# A helical minibinder on a CheY-like chemotaxis protein

The surface covered by this binder is a mostly helical patch on a CheY-like chemotaxis protein from Alphaproteobacteria. Exposed nonpolar side chains lie there among acidic ones, with an arginine on a neighboring loop. The binder, 65 residues long, meets the patch with two helices.

Target sequence: MIVEDQAILAMELEMVLGDAGYRVVGCAMDQASAFAIAEREAPELALVDVNLLDGLTGPDLAARLVQDSGIAVIFLTANPEQIPDGYAGALGAVSKPFDEQTIQDAVAFAARFRSTGRVGEVPRRLRPAPWLATLGRADI

Starting binder sequence: SLSKKEIREYIKRDKAYLKILAKDLKFYGRQVRELGSKEAAKMYKRVFKLKKRFQKSLKRLQRML

Co-folded model of the target and the binder:
């Protein structure tokens, strides 16, 4: 699932993910649409913009997607200081502007974590959530 | 693997996106010609590249039916 209110960027993300072999089950521009897609399609992953049409609502949305649905979340942001310290339970963040490889690497990281429960190698351009460092230290 | 229903949904999406991208190319192309906007020239190239990728996607999906 993609949660992004800039239409050209959302279309670019759909194309990048499709080329990498991922199925995009939906795109949402706001919280209500994101929750509807989450309920209907049960996505495994979401790319969530920190800033949406209704302001800085991406972190609250991510927290609910993680808590209520167990969806793995990666943030998209022009300014990582806007992300809460706990990343709202998200796995990490990618800075805007980004290239296609950065998005593919971030999604592959999230898919690998979701399937194995292990942090593994963190992509160079992915800001990992601080709680992953704690999990990796405790994961004997 | 995609079901035929899913393929038809992606075809519908790609056709809708191609209509939007065609309008955007006309808009940015006008801004380049009339205003000389460097920002519009960058957006024109970005949208043109994206339109080409969706055209290729649409052709591939239609062959899968």
């Amino acid at each position: 699932m993609i949660v992004e209110d800039q239409a050209i960027l959302a279309m670019e993300l759909e194309m990048v993910l499709g080329d990498a072999g991922y199925r995009v089950v939906g795109c949402a521009m706001d919280q209500a649409s994101a929750f509807a897609i989450a309920e209907r399609e049960a996505p495994e992953l979401a790319l969530v913009d920190v800033n949406l049409l209704d302001g800085l609502t991406g972190p609250d949305l991510a927290a609910r997607l993680v808590q209520d649905s167990g969806i793995a979340v990666i943030f998209l942001t022009a300014n990582p200081e806007q992300i809460p310290d706990g990343y709202a339970g998200a796995l990490g963040a990618v800075s805007k502007p980004f290239d296609e490889q950065t998005i593919q690497d971030a999604v592959a990281f999230a898919a690998r974590f979701r399937s194995t429960g292990r942090v593994g190698e963190v992509p160079r351009r992915l800001r990992p959530a601080p709680w992953l460092a704690t999990l990796g230290r405790a994961d004997i | 693997s995609l079901s035929k229903k899913e393929i038809r949904e992606y075809i519908k999406r790609d056709k809708a996106y191609l209509k939007i991208l065609a309008k955007d190319l006309k808009f940015y192309g006008r801004q380049v010609r009339e205003l000389g906007s460097k920002e519009a020239a960058k957006m024109y190239k970005r949208v043109f590249k994206l339109k080409k990728r969706f055209q290729k996607s649409l052709k591939r999906l239609q062959r899968m039916l």

All structures and outcomes described here are computed predictions, not laboratory measurements.

In the starting model, the binder's Tyr17, Ile20, Leu21, Leu50 and Phe54 gather around the target's Met11, and salt bridges flank this cluster. Each mutant is built from and compared with the reference, meaning the best design up to that point. Replacements always refer to the binder.

## 1. Y10E, R53W and S57Y

Tyr10, on the binder's first helix, grazes the target's Arg23 and Val24. On the second helix, Ser57 brushes the target's Met15, while Arg53 lies against Met15 and forms salt bridges with Asp19 and Glu100.

According to the structural model, these replacements greatly decrease binding. The mutant cannot be placed reliably on the target. Tryptophan cannot supply the charge of Arg53, a plausible cause, though the other changes may contribute.

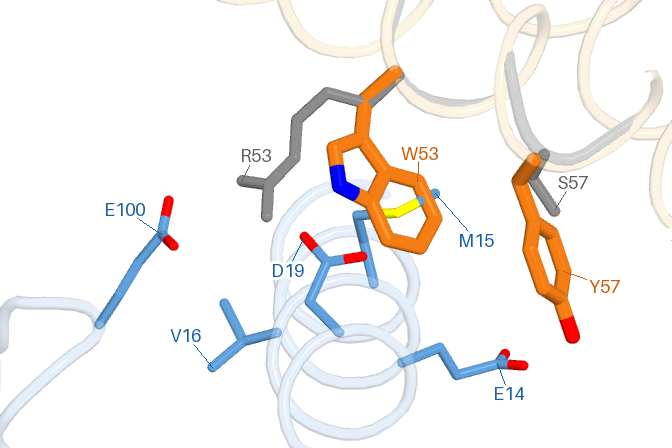
R53W and S57Y overlaid on the reference pose near the target's Met15, Asp19 and Glu100, with old side chains gray, new ones orange and target residues blue. The close-ups each come from a single predicted structure, whose polar contacts are dashed; the description keeps to bonds found in a majority of the models.

## 2. R46M

Arg46, on the binder's second helix, rests against the target's Ile8 and Glu12 and forms a salt bridge with the latter.

The prediction for R46M is a probable, severe impairment, and no dependable bound arrangement emerges. Methionine keeps a long, flexible chain but has no charge. Since nothing else changes, the pairing with Glu12 appears to be an important anchor.

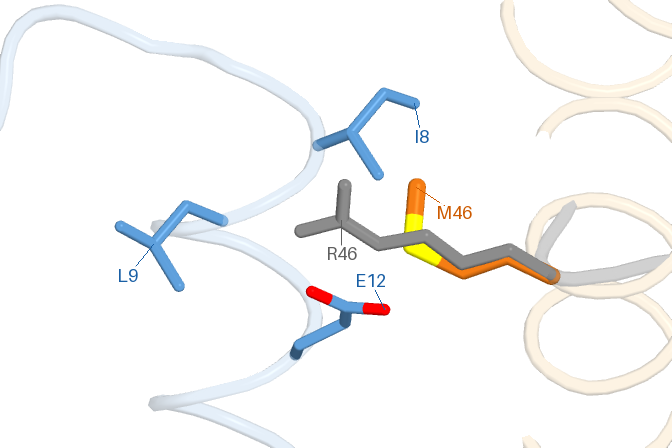
R46M overlaid on the reference pose beside the target's Ile8, Leu9 and Glu12.

## 3. L2Y, L50S and R53I

The binder's Leu2, in a terminal loop, has only glancing contact with the target's Arg23. Leu50 sits against the target's Met11 and Glu12, and Arg53 pairs with Asp19 and Glu100.

Versus the reference, this mutant is probably much the weaker binder. Its position on the target is uncertain. Serine would shrink the nonpolar cover over Met11, and isoleucine cannot form salt bridges; either loss could be responsible.

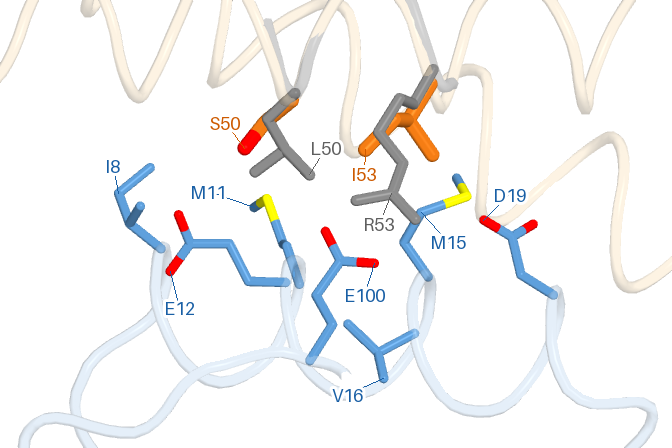
L50S and R53I overlaid on the reference pose near the target's Met11, Glu12, Met15, Asp19 and Glu100.

## 4. R46Q, R53N and F54Y

All three sites belong to the binder's second helix. The arginines engage the target's Glu12, Asp19 and Glu100, while Phe54 lies across Met11 and Met15.

Scoring this mutant suggests far poorer binding, with no trustworthy model of the complex. Glutamine and asparagine can donate hydrogen bonds, but these neutral amides are probably inadequate substitutes for arginine opposite carboxylates. The effect of the tyrosine cannot be separated out.

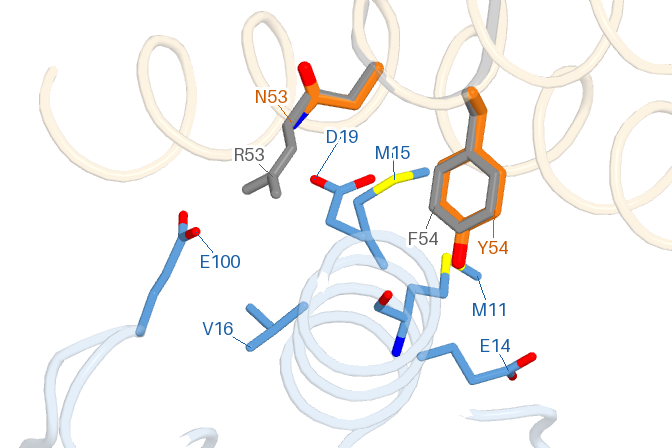
R53N and F54Y overlaid on the reference pose near the target's Met11, Met15, Asp19 and Glu100.

## 5. D24Y, K56A and L61N

Asp24, on the binder's first helix, just reaches the target's Ile8. Lys56 and Leu61, on the second, have no lasting contact with the target.

According to the structural model, the combination increases binding, and this mutant becomes the reference. Tyr24 settles against Ile8, as does the binder's Val47, while Ala56 and Asn61 stay clear of the target. An aromatic ring should suit isoleucine better than a carboxylate does, but the gain belongs to the three replacements together.

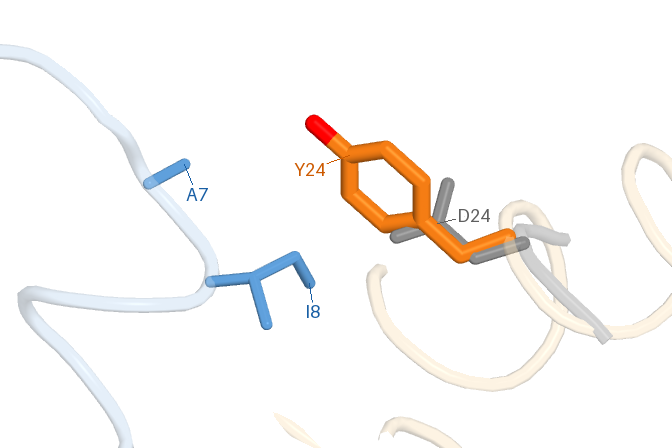
D24Y beside the target's Ala7 and Ile8.

## 6. R13Y, R46E and F54E

Arg13, on the binder's first helix, leans on the target's Glu14 and forms a salt bridge with it. Arg46 pairs with the target's Glu12, and Phe54 covers Met11 and Met15.

For this set, the prediction is a probable, large impairment. The model finds no convincing way to seat the mutant. Two positive charges disappear and two negative ones face an already acidic surface, so repulsion and lost nonpolar contact are both likely factors.

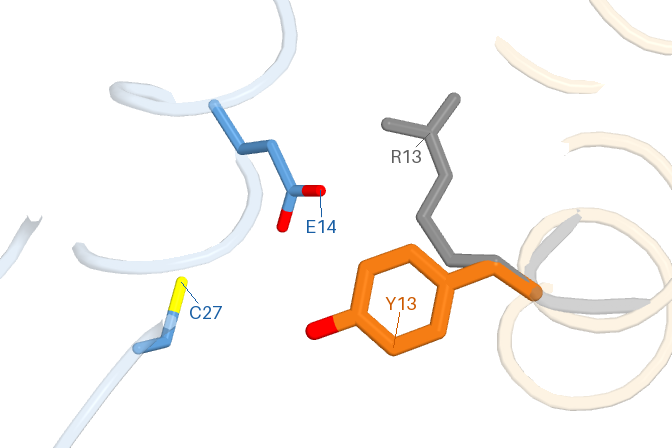
R13Y overlaid on the reference pose near the target's Glu14 and Cys27.

## 7. R13K, R53I and F54K

The binder's Arg13 pairs with the target's Glu14, and Arg53 with Asp19 and Glu100. Phe54 contacts the target's Met11 and Met15.

Relative to the reference, this mutant is probably a far weaker binder, and its placement is unresolved. Lysine preserves the charge at position 13, but at 54 it puts a charge where a ring met methionines. With Arg53 also gone, the result says little about R13K itself.

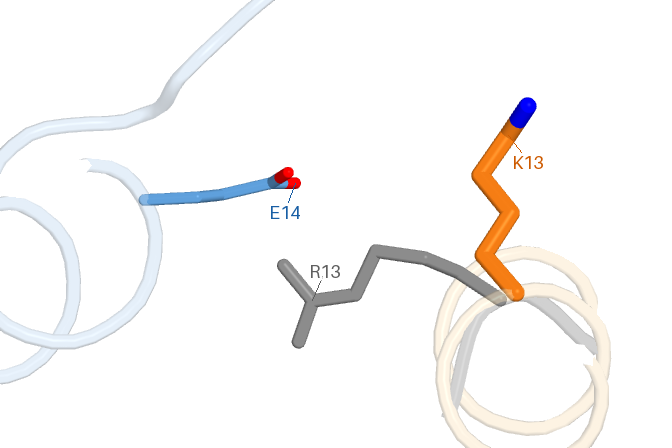
R13K overlaid on the reference pose beside the target's Glu14.

## 8. E9R

Glu9, on the binder's first helix, makes no persistent contact with the target.

Scoring E9R suggests essentially unchanged binding, and the reference is retained. Arg9 does form a salt bridge with the target's Glu41. An exposed ion pair at the rim of an interface may gain little over the same charges in water.

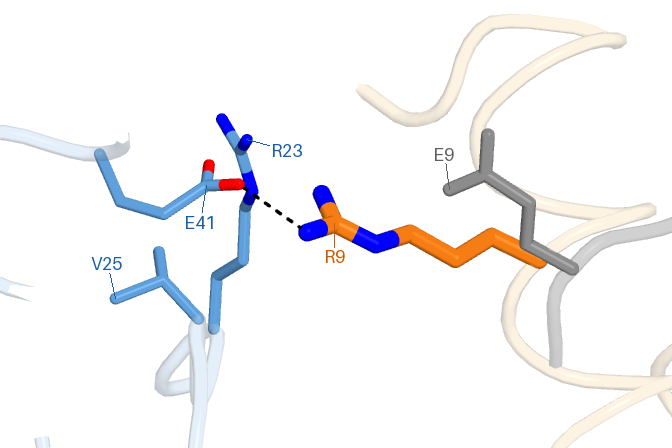
E9R with the target's Arg23, Val25 and Glu41.

## 9. Y24D, F54Y and S57H

The binder's Tyr24 rests on the target's Ile8, Phe54 spans Met11 and Met15, and Ser57 skims Met15.

According to the structural model, these replacements leave binding about the same, so none is adopted. Asp24 largely gives up the contact with Ile8. Tyr54 keeps both methionine contacts and adds a hydrogen bond to the Met11 backbone, while His57 lies against Met15. Gains and losses may cancel. Tyrosine appears tolerable at 54, which points to the lost arginines in mutant 4.

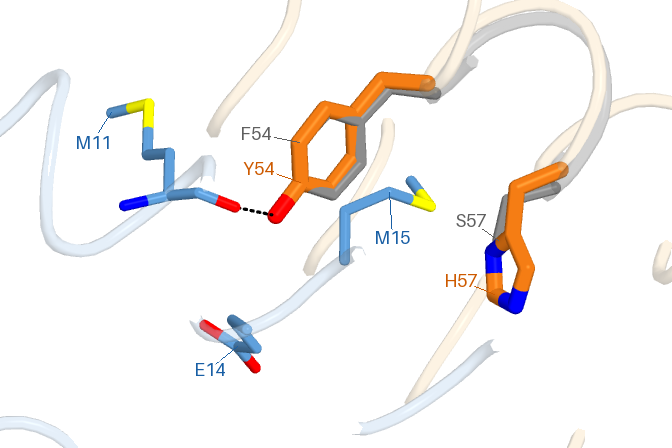
F54Y and S57H near the target's Met11, Glu14 and Met15.

## 10. R13H

The binder's Arg13 runs alongside the target's Glu14 and pairs with its charge.

R13H is predicted to be an impairment and is set aside. His13 still touches Glu14, but a hydrogen bond takes the place of the salt bridge. The link between the binder's Glu6 and the target's Arg23 also disappears. The shorter, mostly neutral histidine probably holds this end of the helix less firmly.

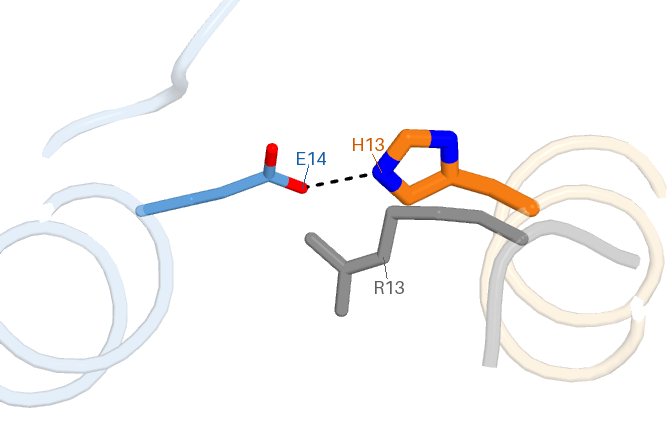
R13H beside the target's Glu14.

## 11. F54W

Phe54, on the binder's second helix, presents its ring to the target's Met11 and Met15.

Versus the reference, the F54W mutant is probably the stronger binder, and it becomes the new reference. Trp54 lies against Met15 and Glu14 and hydrogen-bonds to the Met11 backbone, although the binder's Arg13 loses its close packing with Glu14. The indole likely helps by combining a broader nonpolar face with an NH donor.

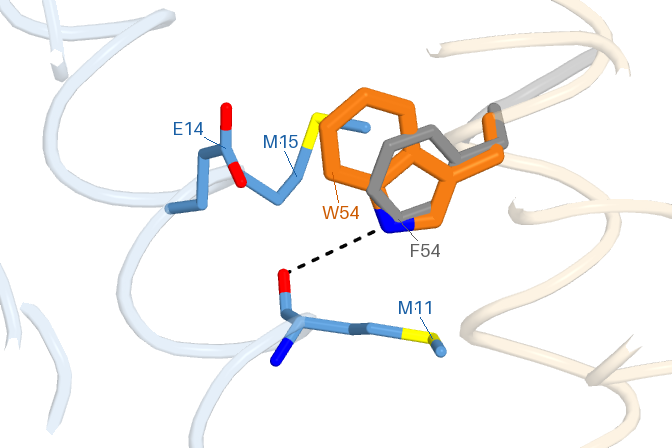
F54W among the target's Met11, Glu14 and Met15.

## 12. R53A

The binder's Arg53 touches the target's Met15 and bridges to Asp19 and Glu100.

Scoring R53A suggests poorer binding, so arginine stays. Ala53 still contacts Met15, but the salt bridges are gone. This isolated replacement supports a role for the positive charge, consistent with the predicted losses in every earlier mutant lacking Arg53.

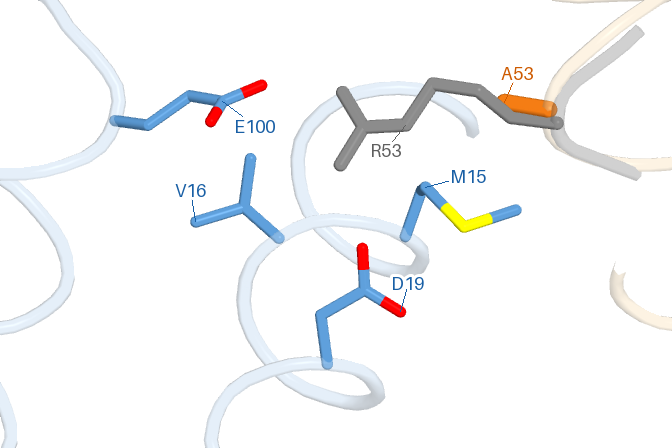
R53A near the target's Met15, Val16, Asp19 and Glu100.

## 13. A16E

Ala16, on the binder's first helix, does not consistently touch the target.

According to the structural model, A16E leaves binding essentially unaffected, and it is not kept. Glu16 finds no partner either, so the added charge probably faces solvent.

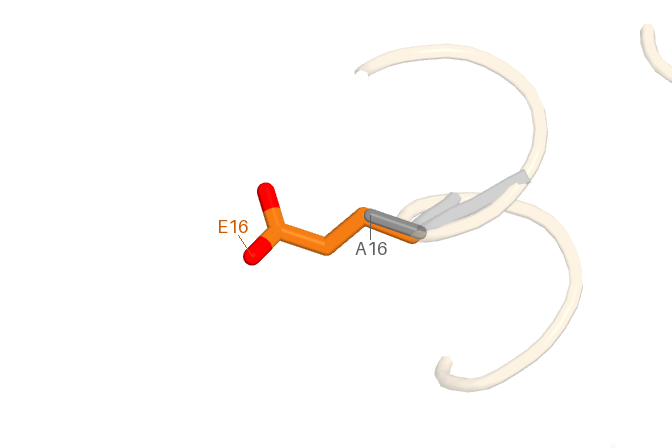
A16E, with no target residue near enough to be shown.

## 14. E9R

This replacement returns in a reference that now carries Trp54. The binder's Glu9 still has no regular partner on the target.

The predicted effect of E9R is a probable wash, and Glu9 remains. This time Arg9 makes no stable contact, which suggests that its earlier salt bridge with the target's Glu41 is incidental.

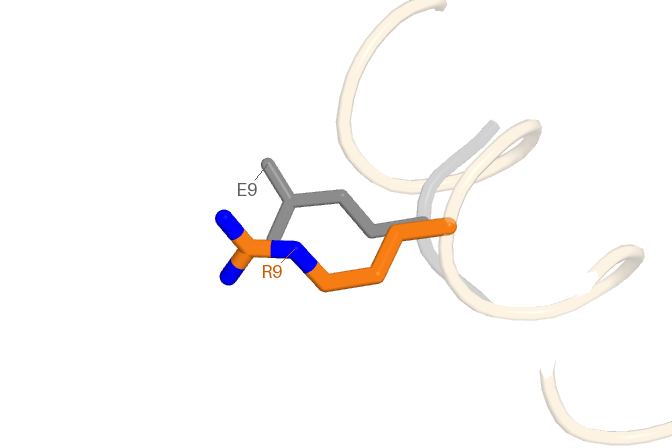
E9R, with no target residue within drawing distance.

## 15. K23D

Lys23, on the binder's first helix, has no sustained contact with the target.

Compared with the reference, the K23D mutant is probably the stronger binder, and it takes over as the reference. Asp23 also stays out of the interface, so the contacts do not explain the gain. A changed charge balance within the lysine-rich binder is one untested possibility.

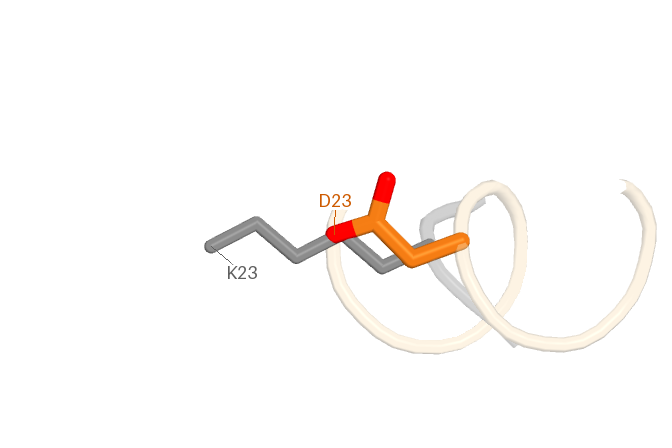
K23D, with no target residue close enough to appear.

## 16. E6D, R46L and W54M

The binder's Glu6 pairs with the target's Arg23, and Arg46 with Glu12. Trp54 contacts the target's Met11, Glu14 and Met15 and hydrogen-bonds to the Met11 backbone.

Scoring this mutant suggests much poorer binding, without a credible bound structure, and the reference stands. Aspartate shortens the reach toward Arg23, leucine removes the charge facing Glu12, and methionine lacks the ring and its donor. Mutant 2 suggests that losing Arg46 could suffice.

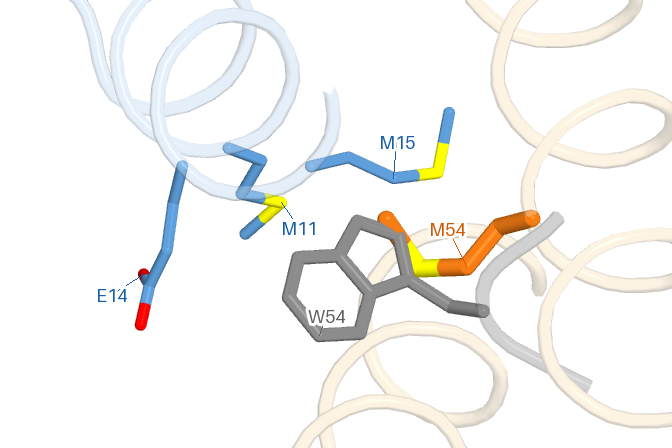
W54M near the target's Met11, Glu14 and Met15.

## What the target favors

The best design overall is mutant 15, which carries K23D, D24Y, F54W, K56A and L61N. Its interface is modelled with confidence, and it is predicted to bind far better than the starting design.

Final binder sequence: SLSKKEIREYIKRDKAYLKILADYLKFYGRQVRELGSKEAAKMYKRVFKLKKRWQASLKRNQRML

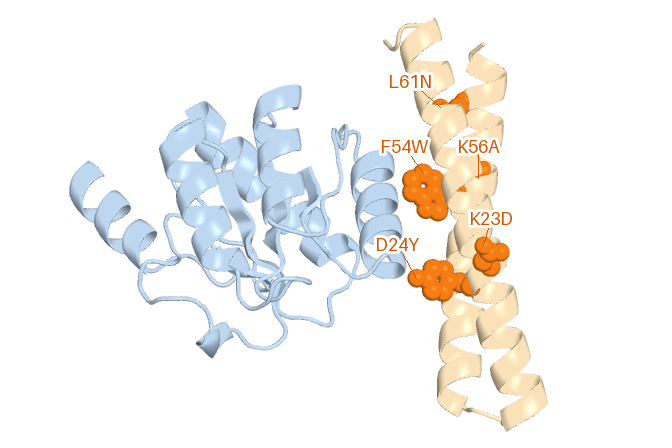
The final complex, with the target pale blue, the binder pale orange and the side chains that differ from the start as orange spheres.

The predictions favor a nonpolar center around the target's Met11, supplied by the binder's Tyr17, Ile20, Leu21 and Leu50. Position 54 suits an aromatic ring, preferably tryptophan, which covers Met15 and offers a hydrogen bond to the Met11 backbone. The binder's Tyr24 and Val47 extend the cover to the target's Ile8, though the benefit of Tyr24 is never isolated.

Around this center, the predictions favor binder arginines facing target carboxylates: Arg46 for Glu12, Arg53 for Asp19 and Glu100, and Arg13 for Glu14. The binder's Tyr17 also hydrogen-bonds to Glu14, while its Glu6 and Tyr10 engage the target's Arg23.

The clearest thing to avoid is removing those arginines, especially Arg46. Serine at 50 and charged residues at 54 also look unfavorable, though they appear only alongside other replacements. Changing the charge at binder positions 9 and 16 brings no predicted gain, whereas aspartate is favored at 23 for reasons the interface does not reveal.